# Fitting an antibody to a helix-turn-helix protein

The target is a helix-turn-helix domain-containing protein from Bacillota: MFNIAWKGADTLLKSNEAYKLVFREYPDVVNVEQMCEMLGGISTKTGYRLLKQNKIKHFKIGRSYKIPKLHIFEYLDVVQESNA

The starting binder is an antibody Fv: VH: QVQLQQSGPRLVRPSQTLSLTCAISGDSISNLLVAWNWIRQSPSRGLEWLGYTYYSGSWRNDYAVSVKSRITVNPDTSRNQFTLQLNSVTPEDTALYYCARQYLGGILEYWGQGTLVTVSS VL: QSALTQPASVSGSPGQSITISCTGTSSDIGRYGHVSWYQQHPDKAPKVLLYYNDLEPSGVSSRFSGSKSGNTASLTISGLQAEDQADYHCSSPSSSYPWVFGGGTKLTVL

Predicted structure:
């Protein structure tokens, strides 16, 4: 059932449904601190850099960044693939 | 905080089985986000991935081709630890052995303290 | 025997910036799009500095930065300090293994 790509050299996560399962404890829209946890515990400075550079789609309510989990999953797919 | 504590003998005779244990604190061995790796280091070979175990609805393993016929990595959910068994060791298996937690596909973020294992008669 | 090529040694003076290269192939760095970097002081376990090419873990100095182009990744250390003297390893997934490593680079701070 779980087909998170841990097998062999092609270990990339392959579907939104696999990500949804492993990150089910996070709400559908997260704040910057939660996004940083989901990305492996990066610094908030690095988290804000990703958002300011538009590497991860997001929106703001007032001064607060709000990041749909789906866009974090999209980012994980991009960084796990070799893109020329 | 996640910590990995290694234990096991430092001297093993040729043809015997090398057996090491990695105890996990601050995380569950059944964490769906991670894999539990064994990696060794020697002056001649550098860092060398040996194998891992992970939980994805069932326990799964994968091993480096160079050791696949001799290696077993076993989870122990009741003790929250995992073990390395390497059979039929030779002096070429002398190395510093590490366990490490892998997050998703991309990070070996927590490492054990290392166990220097000498294979000698 | 390492799958990834790093210079054997680099050196720099306190306050300078240095760059360590890590070159692989189309079956590793060129295929999977991400590299991790580890710092290893004598008699210590490796400690992750960067992953996914340039993501910085919490608690790691912002003086470490990374980049990747094609089959080559780079680690840049700015404002060198005496504590930066260590071995540095790069790693990537490959088509055959979840982890292949560079041969390591010894950084000397003069």
């Amino acid at each position: 059932m779980f087909n998170i790509a841990w097998k062999g050299a092609d270990t990339l996560l392959k579907s939104n449904e696999a990500y949804k399962l492993v990150f089910r404890e996070y709400p559908d829209v997260v704040n910057v601190e939660q996004m940083c946890e989901m990305l492996g515990g990066i610094s908030t400075k690095t988290g804000y850099r990703l958002l300011k550079q538009n590497k991860i789609k997001h929106f703001k309510i007032g001064r607060s960044y709000k990041i749909p989990k789906l866009h974090i999953f999209e980012y994980l797919d991009v960084v796990q693939e070799s893109n020329a | 905080q996640v910590q990995l504590q290694q234990s096991g003998p430092r001297l093993v005779r040729p043809s015997q089985t090398l057996s090491l244990t990695c105890a996990i604190s601050g995380d569950s061995i059944s964490n769906l986000l991670v894999a539990w790796n064994w990696i060794r280091q020697s002056p001649s070979r550098g860092l060398e991935w040996l194998g891992y175990t992970y939980y994805s609805g069932s326990w799964r393993n994968d091993y480096a081709v160079s050791v696949k016929s001799r290696i077993t990595v076993n989870p122990d959910t009741s003790r929250n630890q995992f073990t390395l068994q390497l059979n039929s060791v030779t002096p070429e298996d002398t190395a510093l052995y590490y366990c490490a937690r892998q997050y998703l596909g991309g990070i070996l973020e927590y490492w054990g303290q290392g166990t220097l294992v000498t294979v000698s008669s | 025997q390492s799958a990834l090529t790093q210079p054997a040694s680099v050196s720099g003076s306190p306050g300078q910036s240095i760059t360590i290269s890590c070159t692989g192939t189309s079956s590793d760095i060129g295929r999977y799009g991400h590299v991790s970097w580890y710092q290893q002081h004598p008699d210590k376990a490796p400690k992750v500095l960067l992953y996914y090419n340039d993501l910085e873990p919490s608690g790691v100095s912002s003086r470490f930065s990374g980049s990747k182009s094609g089959n080559t990744a780079s680690l840049t250390i700015s404002g060198l300090q005496a504590e930066d003297q260590a071995d540095y390893h790069c790693s990537s997934p490959s088509s055959s293994y979840p982890w292949v490593f560079g041969g390591g680079t010894k950084l000397t701070v003069l």

At the modelled site, VH touches target Phe2, Val22, Phe23, Met38 and Leu76, a largely hydrophobic set. VL's CDR-L2 runs along the target's Gly41–Ser43 loop and forms a salt bridge with target Arg49.

Binder residues are marked VH or VL and numbered sequentially along each chain. All structures and binding outcomes here come from computation, and none has been measured. Each design modifies the current lead, initially the starting Fv.

## Design 1

Q: What does VL Gly30Thr/Tyr32Arg do in CDR-L1?

A: Predicted stability is about the same, so the starting Fv remains the lead. VL position 30 makes no steady contact either way. VL Tyr32 packs against target Ala9 and hydrogen-bonds to its backbone, whereas arginine only grazes target Asp77. The pose shifts, and new contacts may compensate: VL His34 bonds to target Asp77, and VL Pro98 meets target Trp6.

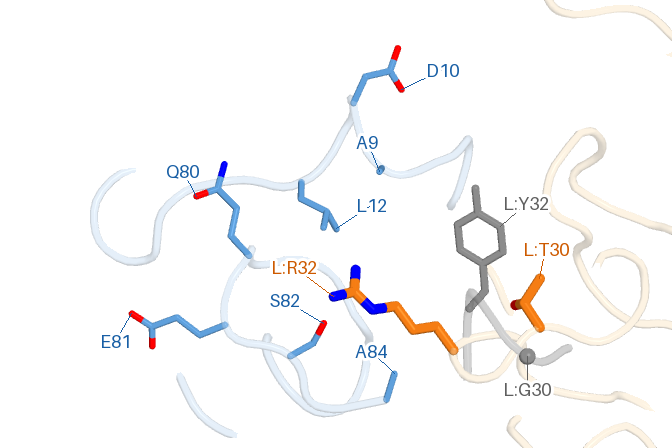
VL Gly30Thr/Tyr32Arg is shown with old side chains in gray, new ones in orange, and target residues including Ala9, Asp10 and Gln80 in blue. The close-ups each come from a single predicted structure, whose polar contacts are dashed; only those that persist from model to model count as bonds in the text.

## Design 2

Q: How does VL Glu56Tyr/Pro57Ser fare in CDR-L2?

A: It is predicted to destabilize the complex greatly and is dropped. In the lead, VL Glu56 pairs backbone to backbone with target Ser43, while VL Pro57 brushes the same loop. The variant has no reliable pose, so its contacts cannot be read, and neither swap can be blamed alone.

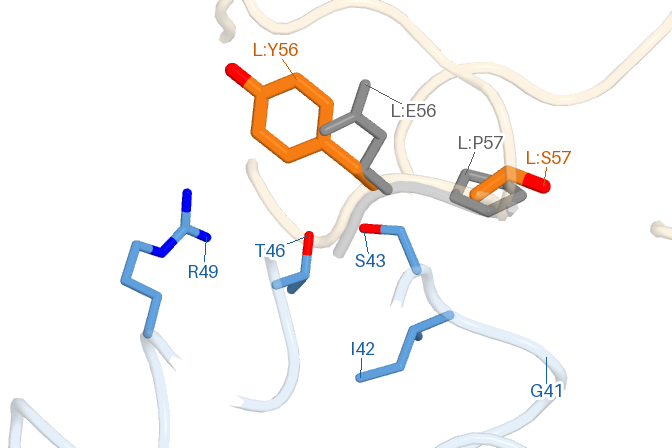
VL Glu56Tyr/Pro57Ser appears with target Gly41, Ile42, Ser43, Thr46 and Arg49.

## Design 3

Q: What follows from VH Glu109Gln/VL His34Tyr, in CDR-H3 and CDR-L1?

A: The pair is predicted to stabilize the complex and becomes the current lead. VL Tyr34 keeps histidine's packing against target Gln80 and adds a hydrogen bond to it, while VL Leu55 gains contact with target Thr46. VH position 109 only skims target Gly40, before and after. The new bond is a plausible cause, though the swaps are not tested separately.

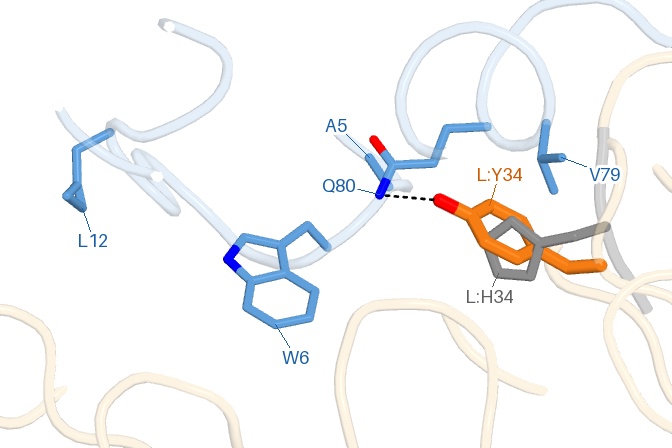
VL His34Tyr is drawn with target Trp6, Val79 and Gln80.

## Design 4

Q: What happens with VL Ser95Ile/Tyr97Lys in CDR-L3?

A: The prediction hardly moves, and the lead stands. Neither original residue steadily contacts the target, and afterward VL Lys97 merely brushes target Trp6. Both positions seem peripheral.

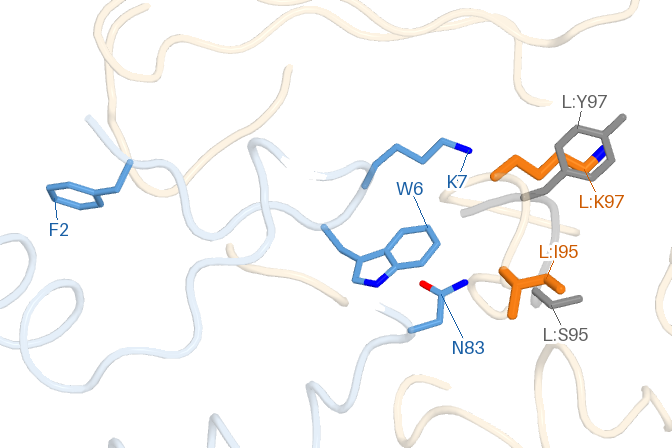
VL Ser95Ile/Tyr97Lys is shown with target Phe2, Trp6, Lys7 and Asn83.

## Design 5

Q: How does the complex respond to VH Leu33Ala in CDR-H1?

A: The swap is predicted to stabilize it and is carried forward. Leucine rests on target Val22 and Phe23, while alanine scarcely reaches Val22. However, neighboring VH Leu32 now packs against target Leu21, suggesting that less bulk lets the loop settle better on this helix.

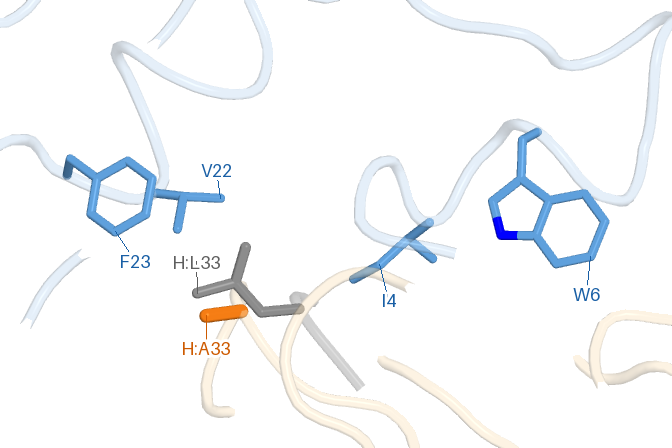
VH Leu33Ala appears with target Ile4, Trp6, Val22 and Phe23.

## Design 6

Q: What is the effect of VH Leu104Ile in CDR-H3?

A: Isoleucine is predicted to destabilize the complex, so leucine stays. Leucine spans target Phe23 and Leu76, but isoleucine keeps only Phe23. A backbone hydrogen bond between VL Gly33 and target Val79 also disappears. Branching closer to the backbone probably suits this hydrophobic patch less well.

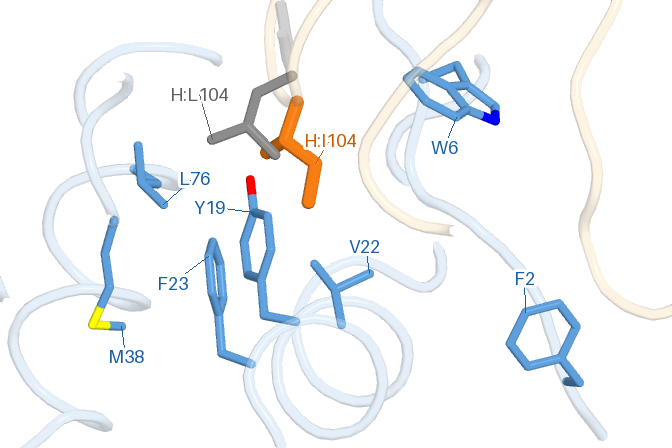
VH Leu104Ile is drawn with target Phe2, Tyr19, Phe23 and Leu76.

## Design 7

Q: What comes of VH Ile107Leu/VL Pro57Met, in CDR-H3 and CDR-L2?

A: A large stabilization is predicted, making this the current lead. VH Leu107 packs against target Gly40, which isoleucine only grazes. VL Met57, like proline, touches the target loop lightly. As the pose shifts, VL Tyr52 trades target Leu76 for Tyr75, VL Tyr34 loses its packing with target Gln80, and VL Gly33 loses its bond to target Val79. These mixed changes do not explain so large a gain, and neither swap earns sole credit.

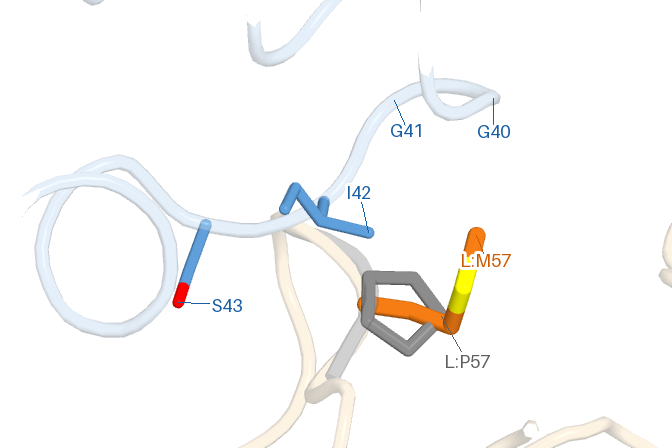
VL Pro57Met is shown with target Gly40, Gly41, Ile42 and Ser43.

## Design 8

Q: How does VH Tyr55Asp/VL Tyr52Ser, in CDR-H2 and CDR-L2, compare?

A: It is predicted to destabilize the complex and is set aside. VL Tyr52 lies against target Tyr75 and Val79, whereas serine barely reaches Val79. The VH swap loses only a faint touch on target Met1. Lost aromatic packing in VL is the likelier cause, though it is not isolated.

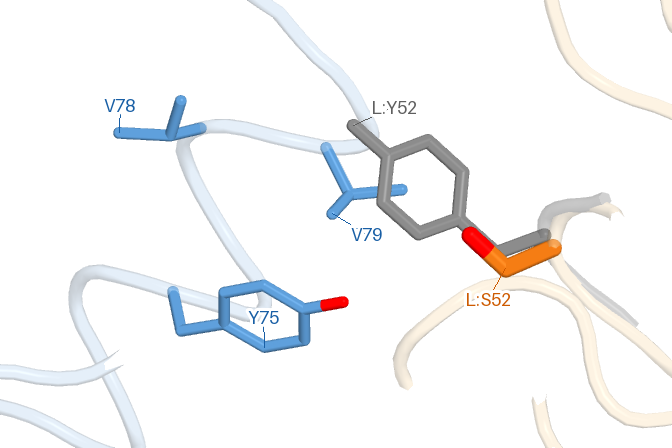
VL Tyr52Ser appears with target Tyr75, Val78 and Val79.

## Design 9

Q: What does VL Glu56Arg/Pro93Leu do across CDR-L2 and CDR-L3?

A: Severe destabilization is predicted, and the lead is unchanged. There, the VL Glu56 backbone hydrogen-bonds to target Ser43 and Thr46, while VL Pro93 has no steady contact. The variant cannot be placed with confidence, so contacts offer no explanation.

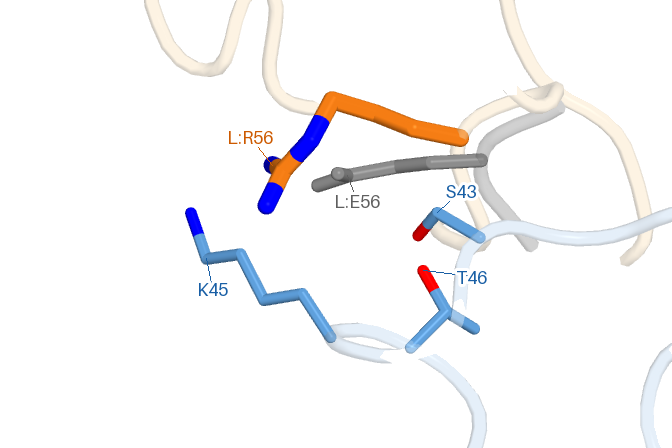
VL Glu56Arg is overlaid on the lead's pose with target Ser43, Lys45 and Thr46.

## Design 10

Q: And what about the pairing VH Ala33Gly/VL Glu56Arg?

A: This too is predicted to destabilize the complex greatly and is discarded. Glycine removes the methyl group of VH Ala33, which in the current lead rests on target Val22. No dependable pose emerges, but the swap shared with Design 9 casts suspicion on arginine.

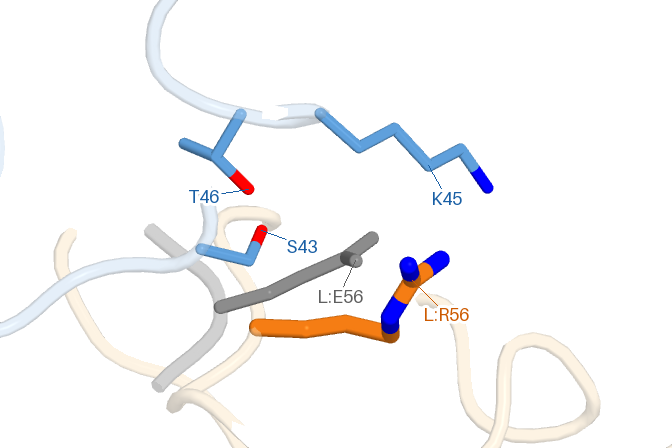
Target Ser43, Lys45 and Thr46 are drawn with VL Glu56Arg, laid onto the lead's pose.

## Design 11

Q: What does VL Glu56Arg do alone?

A: By itself it is predicted to destabilize the complex greatly, so glutamate stays. Arginine keeps the backbone bond with target Ser43, loses the one to Thr46, and puts positive charge near target Lys45. Target Phe23 exchanges VH Leu104 for VH Tyr103, and VL Tyr52 loses target Tyr75. A preference for negative charge near that lysine would fit all the arginine designs and the tyrosine in Design 2.

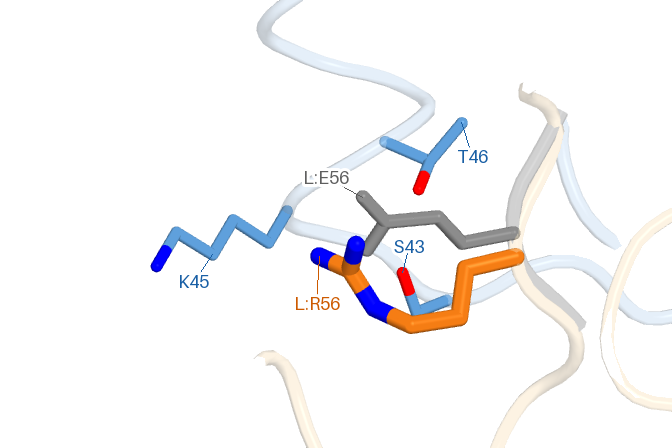
VL Glu56Arg is shown with target Ser43, Lys45 and Thr46.

## Design 12

Q: How does VH Tyr54Arg fare in CDR-H2?

A: Predicted stability is essentially level, and the swap is not kept. Tyrosine has no steady contact, while arginine, in a shifted pose, packs against target Trp6 and forms a salt bridge with target Asp10. The cost of stripping water from the charges may cancel the benefit.

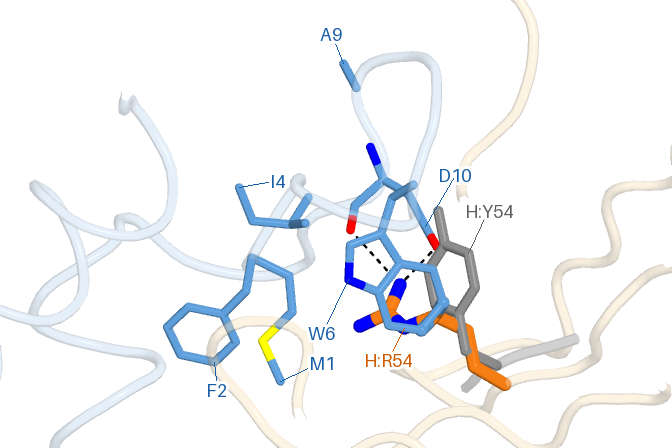
VH Tyr54Arg appears with target Phe2, Trp6 and Asp10.

## Design 13

Q: What results from VL Tyr32Ala/Ser95Asp, in CDR-L1 and CDR-L3?

A: Together they are predicted to destabilize the complex, and both are dropped. VL Tyr32 now rests against target Ser82, but alanine only grazes target Asn83, and the pose shifts. VL position 95 still lacks steady contact. Lost bulk may matter, since Design 1 tolerates a long arginine at VL position 32, but the added charge could also contribute.

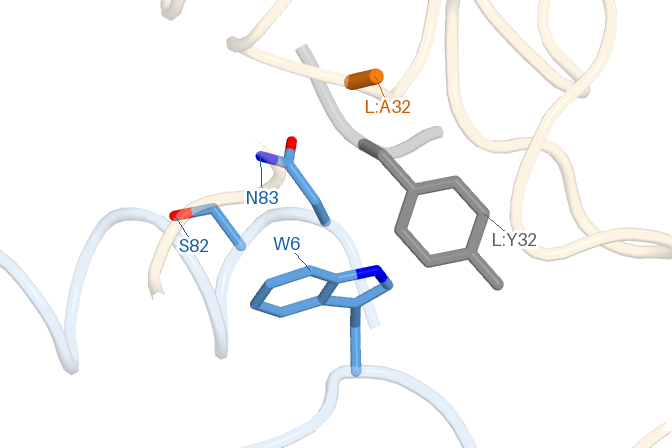
VL Tyr32Ala is drawn with target Trp6, Ser82 and Asn83.

## Design 14

Q: What happens with VH Leu104Glu/VL Arg31Tyr, in CDR-H3 and CDR-L1?

A: The prediction is a sharply destabilized complex, so the lead holds. VH Leu104 nestles among target Phe2, Tyr19, Phe23 and Leu76, while VL Arg31 only skims target Ser82 and Asn83. A charge in that hydrophobic cluster is probably costly, although two swaps and no trustworthy pose leave this uncertain.

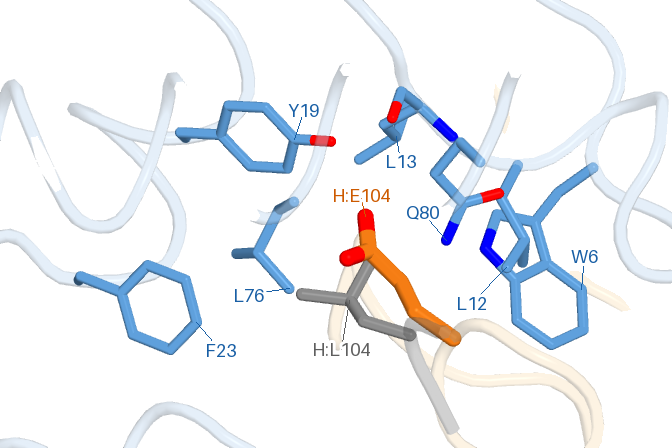
VH Leu104Glu is shown with target Trp6, Tyr19, Phe23 and Leu76.

## Design 15

Q: What is the effect of VL Leu55Thr in CDR-L2?

A: Threonine is predicted to destabilize the complex and is not adopted. Leucine packs against target Thr46 and Leu50. In a shifted pose, threonine contacts target Ile42 and Thr46 and hydrogen-bonds to target Tyr75. That bond apparently does not repay the lost hydrophobic contact with target Leu50.

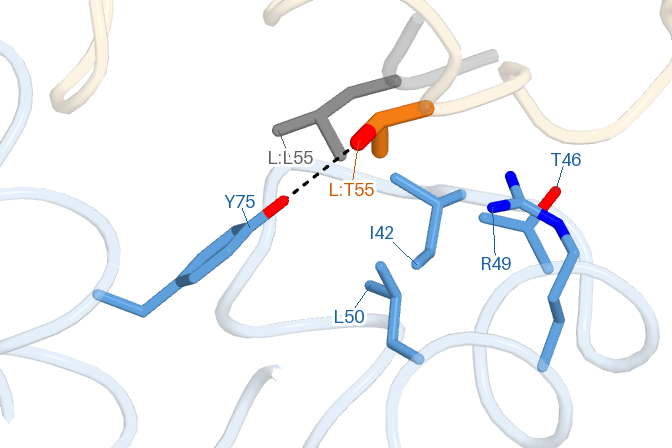
VL Leu55Thr appears with target Ile42, Thr46, Leu50 and Tyr75.

## What the predictions favor

The best overall is Design 7, predicted to form a far more stable complex than the start. It carries VH Leu33Ala/Ile107Leu/Glu109Gln and VL His34Tyr/Pro57Met.

Its sequence is: VH: QVQLQQSGPRLVRPSQTLSLTCAISGDSISNLAVAWNWIRQSPSRGLEWLGYTYYSGSWRNDYAVSVKSRITVNPDTSRNQFTLQLNSVTPEDTALYYCARQYLGGLLQYWGQGTLVTVSS VL: QSALTQPASVSGSPGQSITISCTGTSSDIGRYGYVSWYQQHPDKAPKVLLYYNDLEMSGVSSRFSGSKSGNTASLTISGLQAEDQADYHCSSPSSSYPWVFGGGTKLTVL

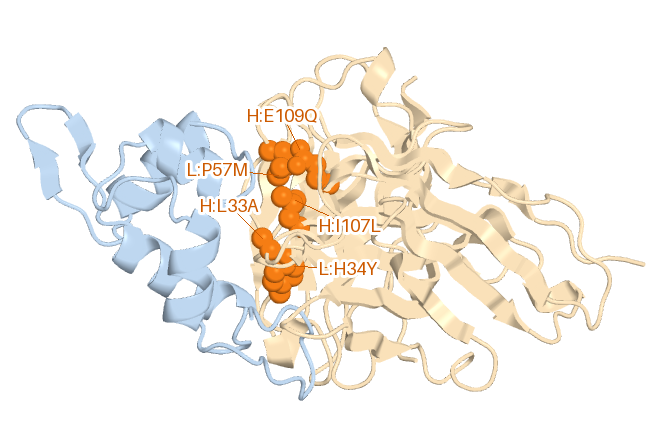
The final complex shows the target in pale blue, the binder in pale orange, and side chains that differ from the start as orange spheres.

The predictions favor well-shaped hydrophobic contacts: leucine at VH 104 against target Phe23 and Leu76, leucine at VL 55 against target Leu50, and a small alanine at VH 33 beside target Val22. Along the target's Gly41–Ser43 loop, they favor backbone pairing with CDR-L2, with VL Glu56 near target Lys45 and VL Asp54 bridging to target Arg49. Tyrosines at VL 32, 34 and 52, along with VH Leu107, VH Gln109 and VL Met57, have support only from paired swaps.

The predictions argue against positive charge at VL 56, threonine at VL 55, and isoleucine or probably a charged residue at VH 104. An extra hydrogen bond or salt bridge does not by itself ensure better predicted binding.